Design review of a minibinder against a 23S rRNA methyltransferase

The target is the 23S rRNA (adenine(2503)-C(2))-methyltransferase from Bacillota. Its site combines a largely nonpolar helical surface, flanked by charged residues, with a strand and neighboring loops.

Target sequence: MTLTGFLSPDCERGCKSMEMVRPAARRSVGETQPPLPSIYSLTLDELKEWLVAQGEKPFRATQIYEWLYQNRVTDFADMTNLPKRLREQLASSFSITTLKTVVKQTSKDGTIKFLFELHDGYSIETVLMRHNYGNSVCVTTQVGCRIGCTFCASTLGGLKRHLEAGEIVAQVVQVQKALDDTNERVSSIVVMGIGEPFDNYDALIKFLRIVNHPKG

Starting minibinder, 69 residues: QSEKEVKARIERQLRNAELIKKEFKGKPNYKNIKKAVDRSAELFLMKKSKEYPSLLPYIFPLLVKVLHQ

A model of the two together, with the target as the first chain:
């Protein structure tokens, strides 16, 4: 790796130009119901353990991972190689985290900046950097800005909370879904936060286990 | 914030980055994880050098170390 690629702060460029595009339709912040735990937060081994506890065979974990990460389904009912009972059990136990895209901005160099809304009304920024040699995604590990205020750079809003592993995973999944339309894929990941990305230590460890698994 | 406090925060981030990589040392995907963490640490240091230009003499050796890992 050379220093030539570091002359610009790629992950930060789009944040300064983003605006709220859909303030009238969003739910009230802080009044959302607690969601079911995200299945994106489970490592393959944790999913195997859960399946065994449900009386299912652990090989089903690989089938579920393929539906989540290769097919990128958003509904457990679509996992048609699983018994209907198991699909219903999954749906009653977990959510499949879907981030709502509030803003999507494409720069002339092909960089795409996303503003995603989380289940609790906070917003996060995810950046796709496109290069001839591959696509890099810059994921956010921390929350500092709510939807409905003048958005700010990650360094201005202060820390509100750390993201859970499934919320970090969901950023990669959402970006990969956008790339599916052009038959491209995410080839590398960069981790950012509101200035202290490695403080979200446990979620990062789990995230890294999930995305670097062959089926994740 | 004082320069001492900013330096302490930078050192904590680099220490945490090393600890994260250590969790994966010897595992099958270590090479990919190390690459992702080292790139993230590099960009973090670049961002801090822009936020705190007076600290560049302190940050630059750290950046060189991360790039040579």
């Amino acid at each position: 790796m050379t220093l030539t690629g570091f002359l610009s702060p790629d992950c930060e460029r789009g944040c300064k130009s983003m605006e709220m595009v859909r303030p009238a339709a969003r739910r009230s912040v802080g009044e959302t119901q607690p969601p079911l735990p995200s299945i994106y937060s489970l490592t393959l081994d944790e999913l195997k353990e859960w399946l065994v506890a449900q009386g299912e065979k652990p090989f089903r974990a690989t089938q579920i991972y393929e539906w989540l990460y290769q097919n990128r389904v958003t509904d457990f009912a679509d996992m048609t190689n699983l018994p209907k009972r198991l699909r219903e059990q999954l749906a009653s136990s977990f959510s499949i985290t879907t981030l709502k895209t509030v803003v999507k901005q494409t720069s002339k160099d092909g960089t795409i900046k996303f503003l995603f809304e989380l289940h609790d009304g906070y917003s996060i920024e995810t950046v796709l950097m496109r290069h001839n040699y591959g696509n890099s995604v810059c994921v956010t590990t921390q929350v500092g800005c709510r939807i409905g205020c003048t958005f700010c750079a990650s360094t201005l809003g202060g820390l509100k909370r750390h993201l859970e592993a499934g919320e970090i995973v969901a950023q990669v999944v959402q970006v990969q879904k956008a790339l599916d339309d052009t038959n491209e894929r995410v080839s590398s990941i960069v981790v950012m936060g509101i200035g202290e990305p490695f403080d979200n230590y446990d979620a990062l460890i789990k995230f890294l286990r999930i995305v670097n698994h062959p089926k994740g | 914030q004082s320069e001492k406090e900013v330096k302490a925060r930078i050192e904590r981030q680099l220490r945490n980055a090393e600890l994260i990589k250590k969790e994966f040392k010897g595992k099958p995907n270590y090479k990919n994880i190390k690459k992702a963490v080292d790139r993230s640490a590099e960009l973090f240091l670049m961002k801090k050098s822009k936020e705190y230009p007076s600290l560049l003499p302190y940050i630059f050796p750290l950046l060189v170390k991360v790039l040579h890992q």

Initially, the binder's first helix lies along target F198, Y201 and I205, with its R9 and R12 near the target's acidic E196 and D199. Its second helix also meets F198 and extends to target V191 and F6. All structures and changes in binding described here are computed, not measured. Each candidate is built from the parent, meaning the best design so far, and substitutions are always in the binder.

N16->R likely makes the design a tighter binder than its parent. Arginine keeps this first-helix position's packing and backbone hydrogen bond with target F198, and its long side chain also reaches target Y201. That added contact may explain the gain, although the pose also shifts: binder F24, P28 and N29 gain contacts with target N212, while binder R12 loses its salt bridges. This candidate becomes the parent.

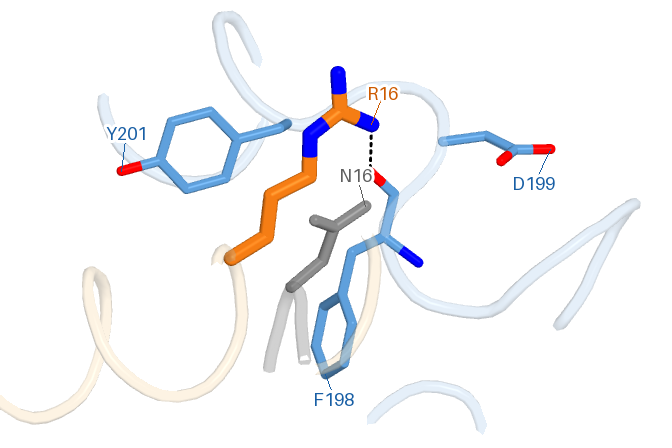
N16->R beside target F198, D199 and Y201, with the old side chain gray, the new one orange and target residues blue. Dashes in these pictures mark polar contacts in a single prediction; the text counts only contacts that most of the models share.

For binding the target, F24->I + K27->P is predicted to be strongly detrimental. In the parent, F24 on the first helix rests against target L208, R209 and N212, while loop residue K27 only grazes N212. The candidate cannot be placed reliably. Either losing the ring or constraining the loop with proline could be responsible, and neither change is kept.

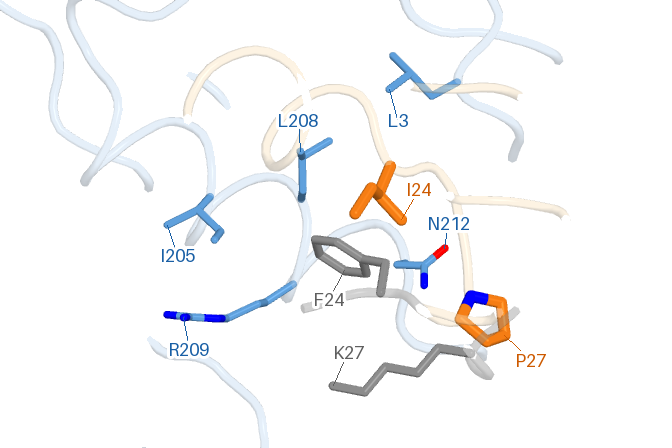
F24->I + K27->P laid onto the parent's pose, near target L208, R209 and N212.

The Q13->N candidate is modelled as a stronger binder than its parent. Glutamine on the first helix contacts target E196, F198 and D199. Asparagine, one methylene shorter, retains only the F198 packing and the D199 hydrogen bond, while binder R9 and R12 form salt bridges with D199. The shorter amide may let these neighbors settle around the acid. N13 is carried forward with R16.

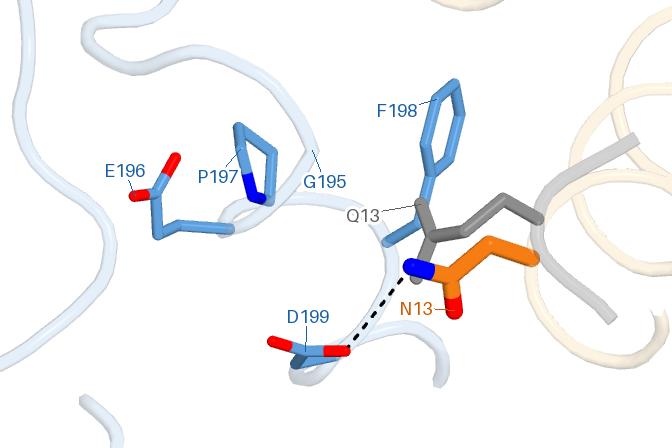
Q13->N with target E196, F198 and D199.

Calculations indicate that R16->T + E23->D strongly disfavors complex formation. The parent's R16 engages target Y201 and the F198 backbone, while E23, farther along the helix, touches target I205 and pairs with R209. Both replacements are shorter and may fall short of these partners, but no dependable pose emerges to confirm it. The parent stays.

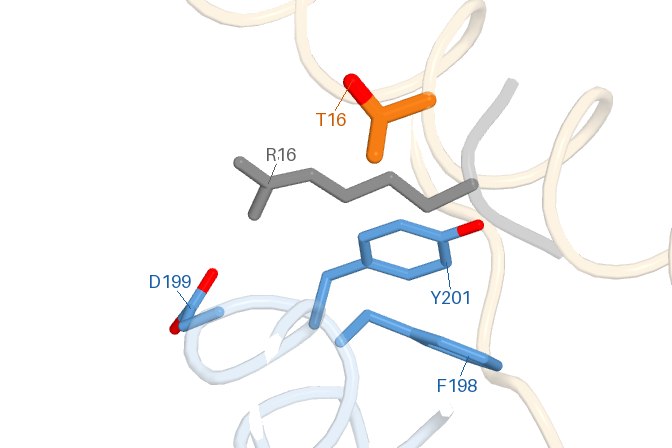
R16->T superimposed on the parent's pose, with target F198, D199 and Y201.

Predicted affinity after F24->V + P28->G is sharply reduced. The parent's F24 spans target I205, L208, R209 and N212, and the backbone of its P28 hydrogen bonds to N212. Valine offers less surface and glycine may loosen the loop, but the candidate's placement is uncertain and their effects cannot be separated. Both are dropped.

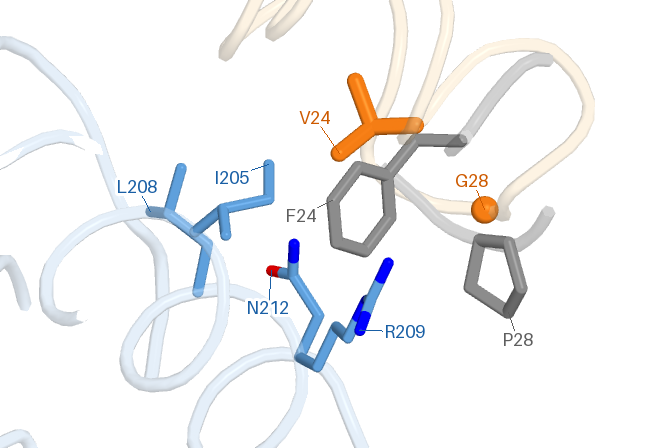
F24->V + P28->G beside target I205, L208, R209 and N212.

F24->L + F44->K is expected to make a much looser binder. The pair removes an aromatic ring from each helix, with F44 formerly lying against target I194 and G195. No credible complex results. Leucine may cover the patch around target L208 poorly, or lysine may bring charge to a packing position. The parent is retained.

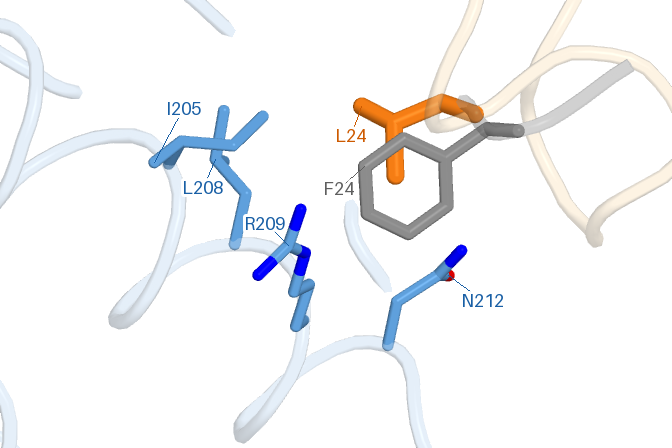
F24->L with target I205, L208, R209 and N212.

As far as computed binding goes, R16->K + L43->E is highly detrimental. Lysine lies against target F198 and Y201 but lacks arginine's hydrogen bond to the F198 backbone. On the second helix, glutamate inherits leucine's contact with target L7, putting a charge against a nonpolar side chain. Either could be costly, and the pair is set aside.

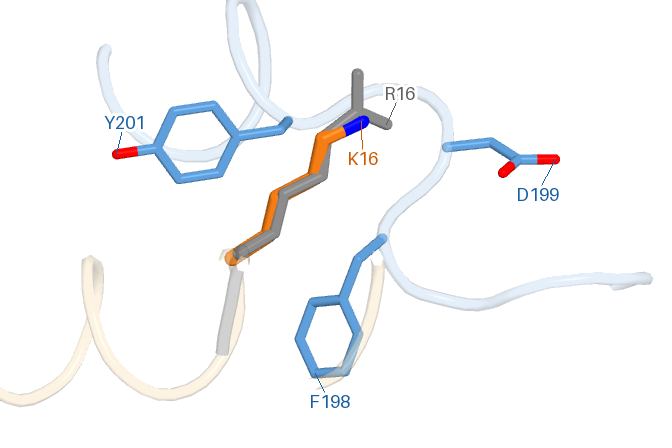
R16->K near target F198, D199 and Y201.

Built from the same parent, E23->Y + I33->F is predicted to be by far the weaker binder. Tyrosine cannot reproduce the salt bridge to target R209, and phenylalanine enlarges a second-helix residue that touches target L3. Lost charge and crowding are both plausible, though there is no trustworthy pose to inspect. Neither is adopted.

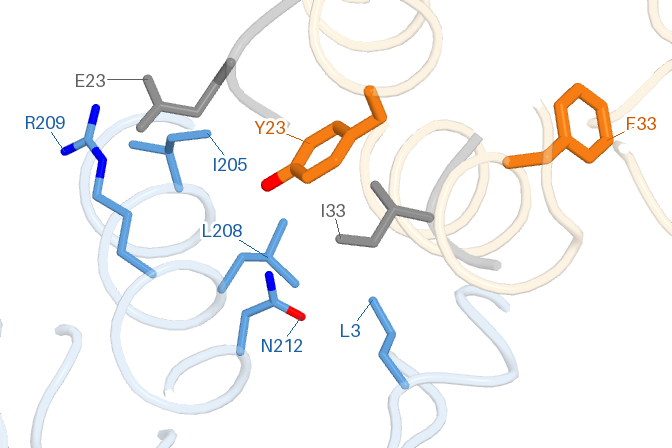
E23->Y + I33->F laid onto the parent's pose, near target L3, I205 and R209.

The calculations suggest that A36->V disfavors the complex. Alanine on the second helix fits against target G5 and F6, whereas valine only brushes target I189 and V191. Binder L43 also loses its contact with target L7. The branched side chain may fit less well beside that loop, and alanine stays.

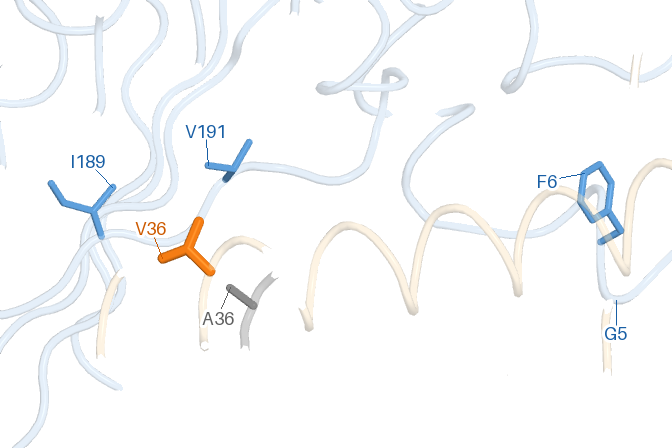
A36->V among target G5, F6, I189 and V191.

Expected affinity after E23->Q is greatly reduced. Glutamine is about the same size and still touches target I205, but the salt bridge to R209 disappears. The pose shifts, and the second helix loses contacts with target G5, F6 and L7. So conservative a substitution points to the negative charge as the important feature. E23 remains.

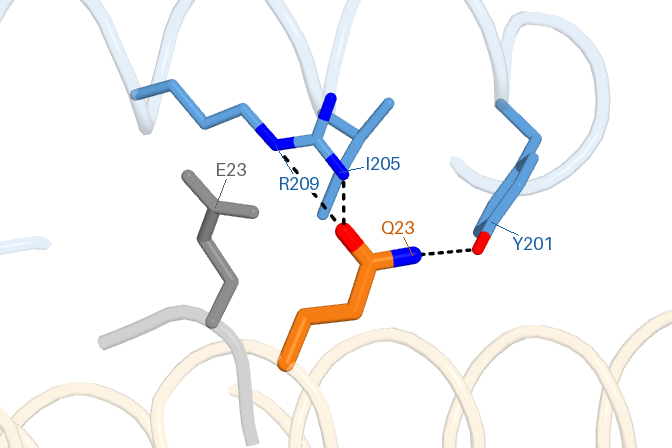
E23->Q with target Y201, I205 and R209.

I20->W is predicted to make the binder much looser. The parent's isoleucine projects from the first helix into the middle of the site, between target F198, Y201 and I205. Tryptophan is probably too bulky for that space, although its own contacts cannot be assigned with confidence. The parent is unchanged.

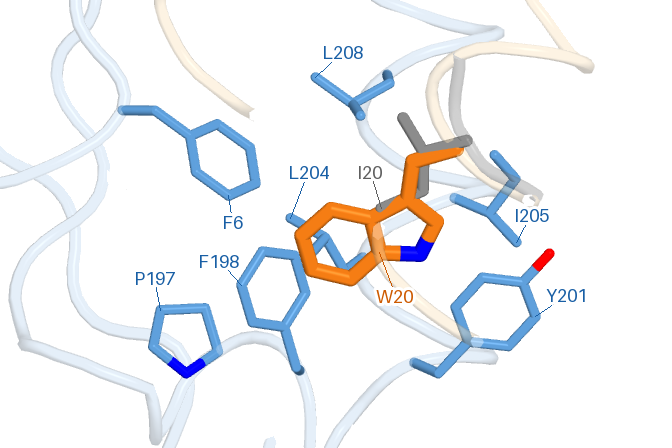
I20->W superimposed on the parent's pose, among target F198, Y201, L204 and I205.

For modelled binding, E23->R is severely detrimental. Arginine preserves the packing on target I205 but sets a positive charge close to target R209. The binder shifts, and its F24 and P28 lose their contacts with target N212. Repulsion in place of attraction is a likely cause, consistent with the glutamine result. Glutamate is kept.

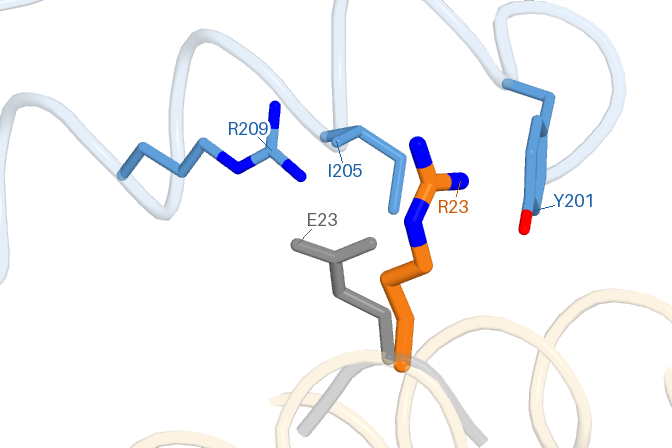
E23->R beside target Y201, I205 and R209.

The I20->Y + L43->Y candidate is computed to bind far more weakly than its parent. Large, partly polar rings replace aliphatic residues at the center of the site and beside target L7, and no reliable arrangement is found. Crowding at binder position 20 would agree with the tryptophan result, but position 43 may contribute. Both are discarded.

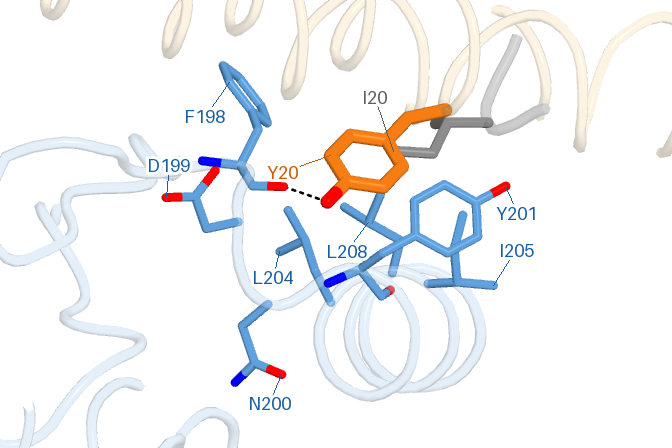
I20->Y among target F198, Y201, L204 and I205.

Calculations indicate that V37->I is roughly neutral toward complex formation. This second-helix residue trades contact with target F6 for contact with F198. Meanwhile, binder I20 gains target L204 and binder F24 loses target I205. These nonpolar exchanges appear to balance, and the parent keeps valine.

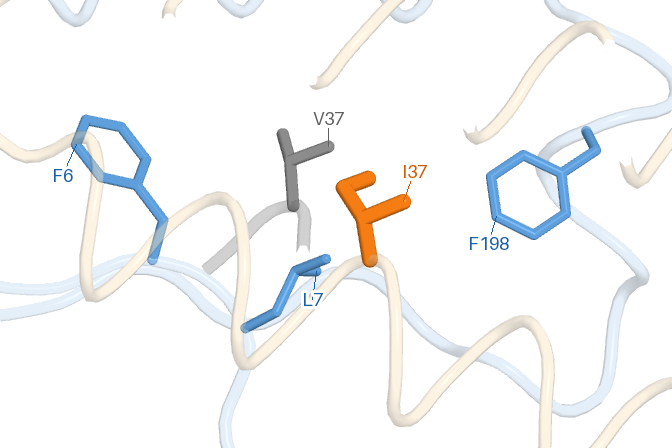
V37->I with target F6, L7 and F198.

Predicted affinity after R9->H + S40->L is improved. On the first helix, histidine replaces the salt bridge to target D199 with a hydrogen bond. On the second, serine's contacts with target F6 and F198 give way to leucine's with V191, P197 and F198, and the pose shifts. Better burial of this nonpolar patch is a plausible explanation, but neither substitution is tested alone. Together they form the new parent.

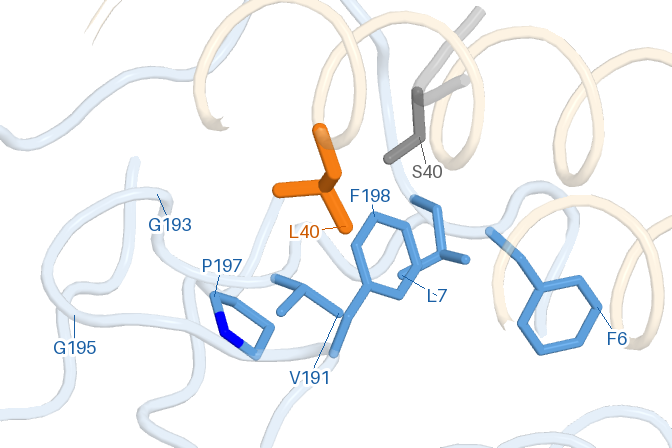
S40->L near target F6, V191, P197 and F198.

A17->W is expected to yield a much looser binder than this parent. Both side chains touch target F198 from the first helix, but with tryptophan, binder N13, I20 and L40 lose packing on target F198, L204 and V191, respectively. The large ring may wedge its neighbors away, and a new salt bridge from binder K48 to target E196 does not compensate. Alanine is retained.

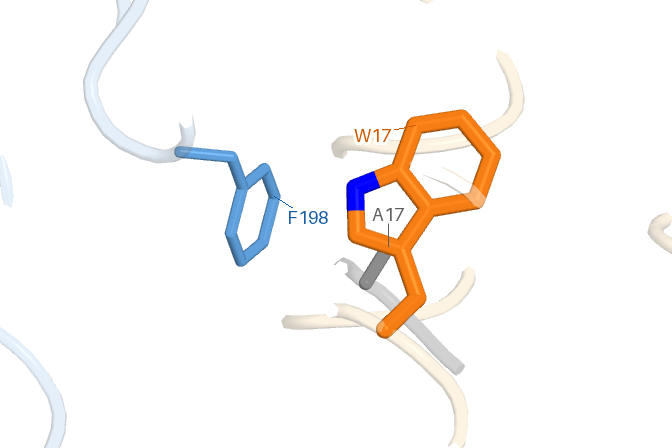
A17->W beside target F198.

As far as predicted binding goes, F24->N is strongly detrimental. A small polar amide replaces the ring lying against target L208, R209 and N212, and the candidate has no well-defined placement. This substitution isolates position 24 and suggests that its broad nonpolar surface matters, in keeping with the paired substitutions there. Phenylalanine stays.

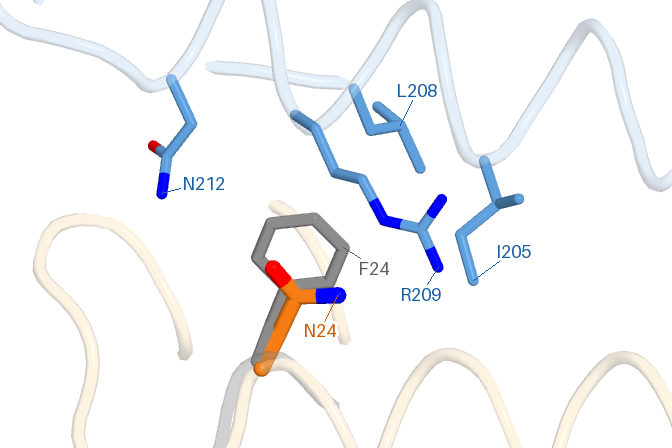
F24->N laid onto the parent's pose, with target I205, L208, R209 and N212.

The best design overall carries R9->H + Q13->N + N16->R + S40->L. It is predicted to bind far better than the starting design, and its interface is modelled with confidence.

Final sequence: QSEKEVKAHIERNLRRAELIKKEFKGKPNYKNIKKAVDRLAELFLMKKSKEYPSLLPYIFPLLVKVLHQ

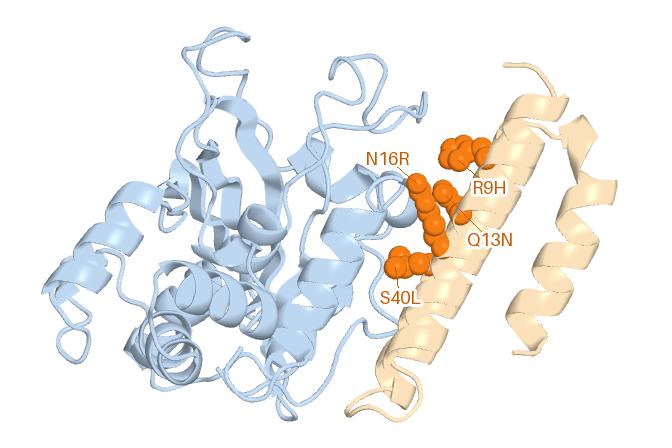
The whole final complex, with the target pale blue, the binder pale orange and side chains that differ from the start shown as orange spheres.

The predictions favor a binder that surrounds target F198 with closely fitting side chains: small alanine at 17, isoleucine at 20, and valine or isoleucine at 37. Around that core, they favor asparagine at 13 to hydrogen bond with target D199, and arginine at 16 to reach both Y201 and the F198 backbone. Leucine at 40, against target V191, P197 and F198, is supported only together with histidine at 9. Alanine is preferred to valine at 36, beside the target's N-terminal loop.

Toward the end of the first helix, the predictions favor glutamate at 23 opposite target R209, and phenylalanine at 24 across target L208, R209 and N212. They argue against neutralizing or reversing the charge at 23, replacing the ring at 24 with a small polar group, and putting bulky aromatics at 17 or 20. Aliphatic residues at 24 and threonine or lysine at 16 also look unfavorable, though that evidence comes only from paired substitutions.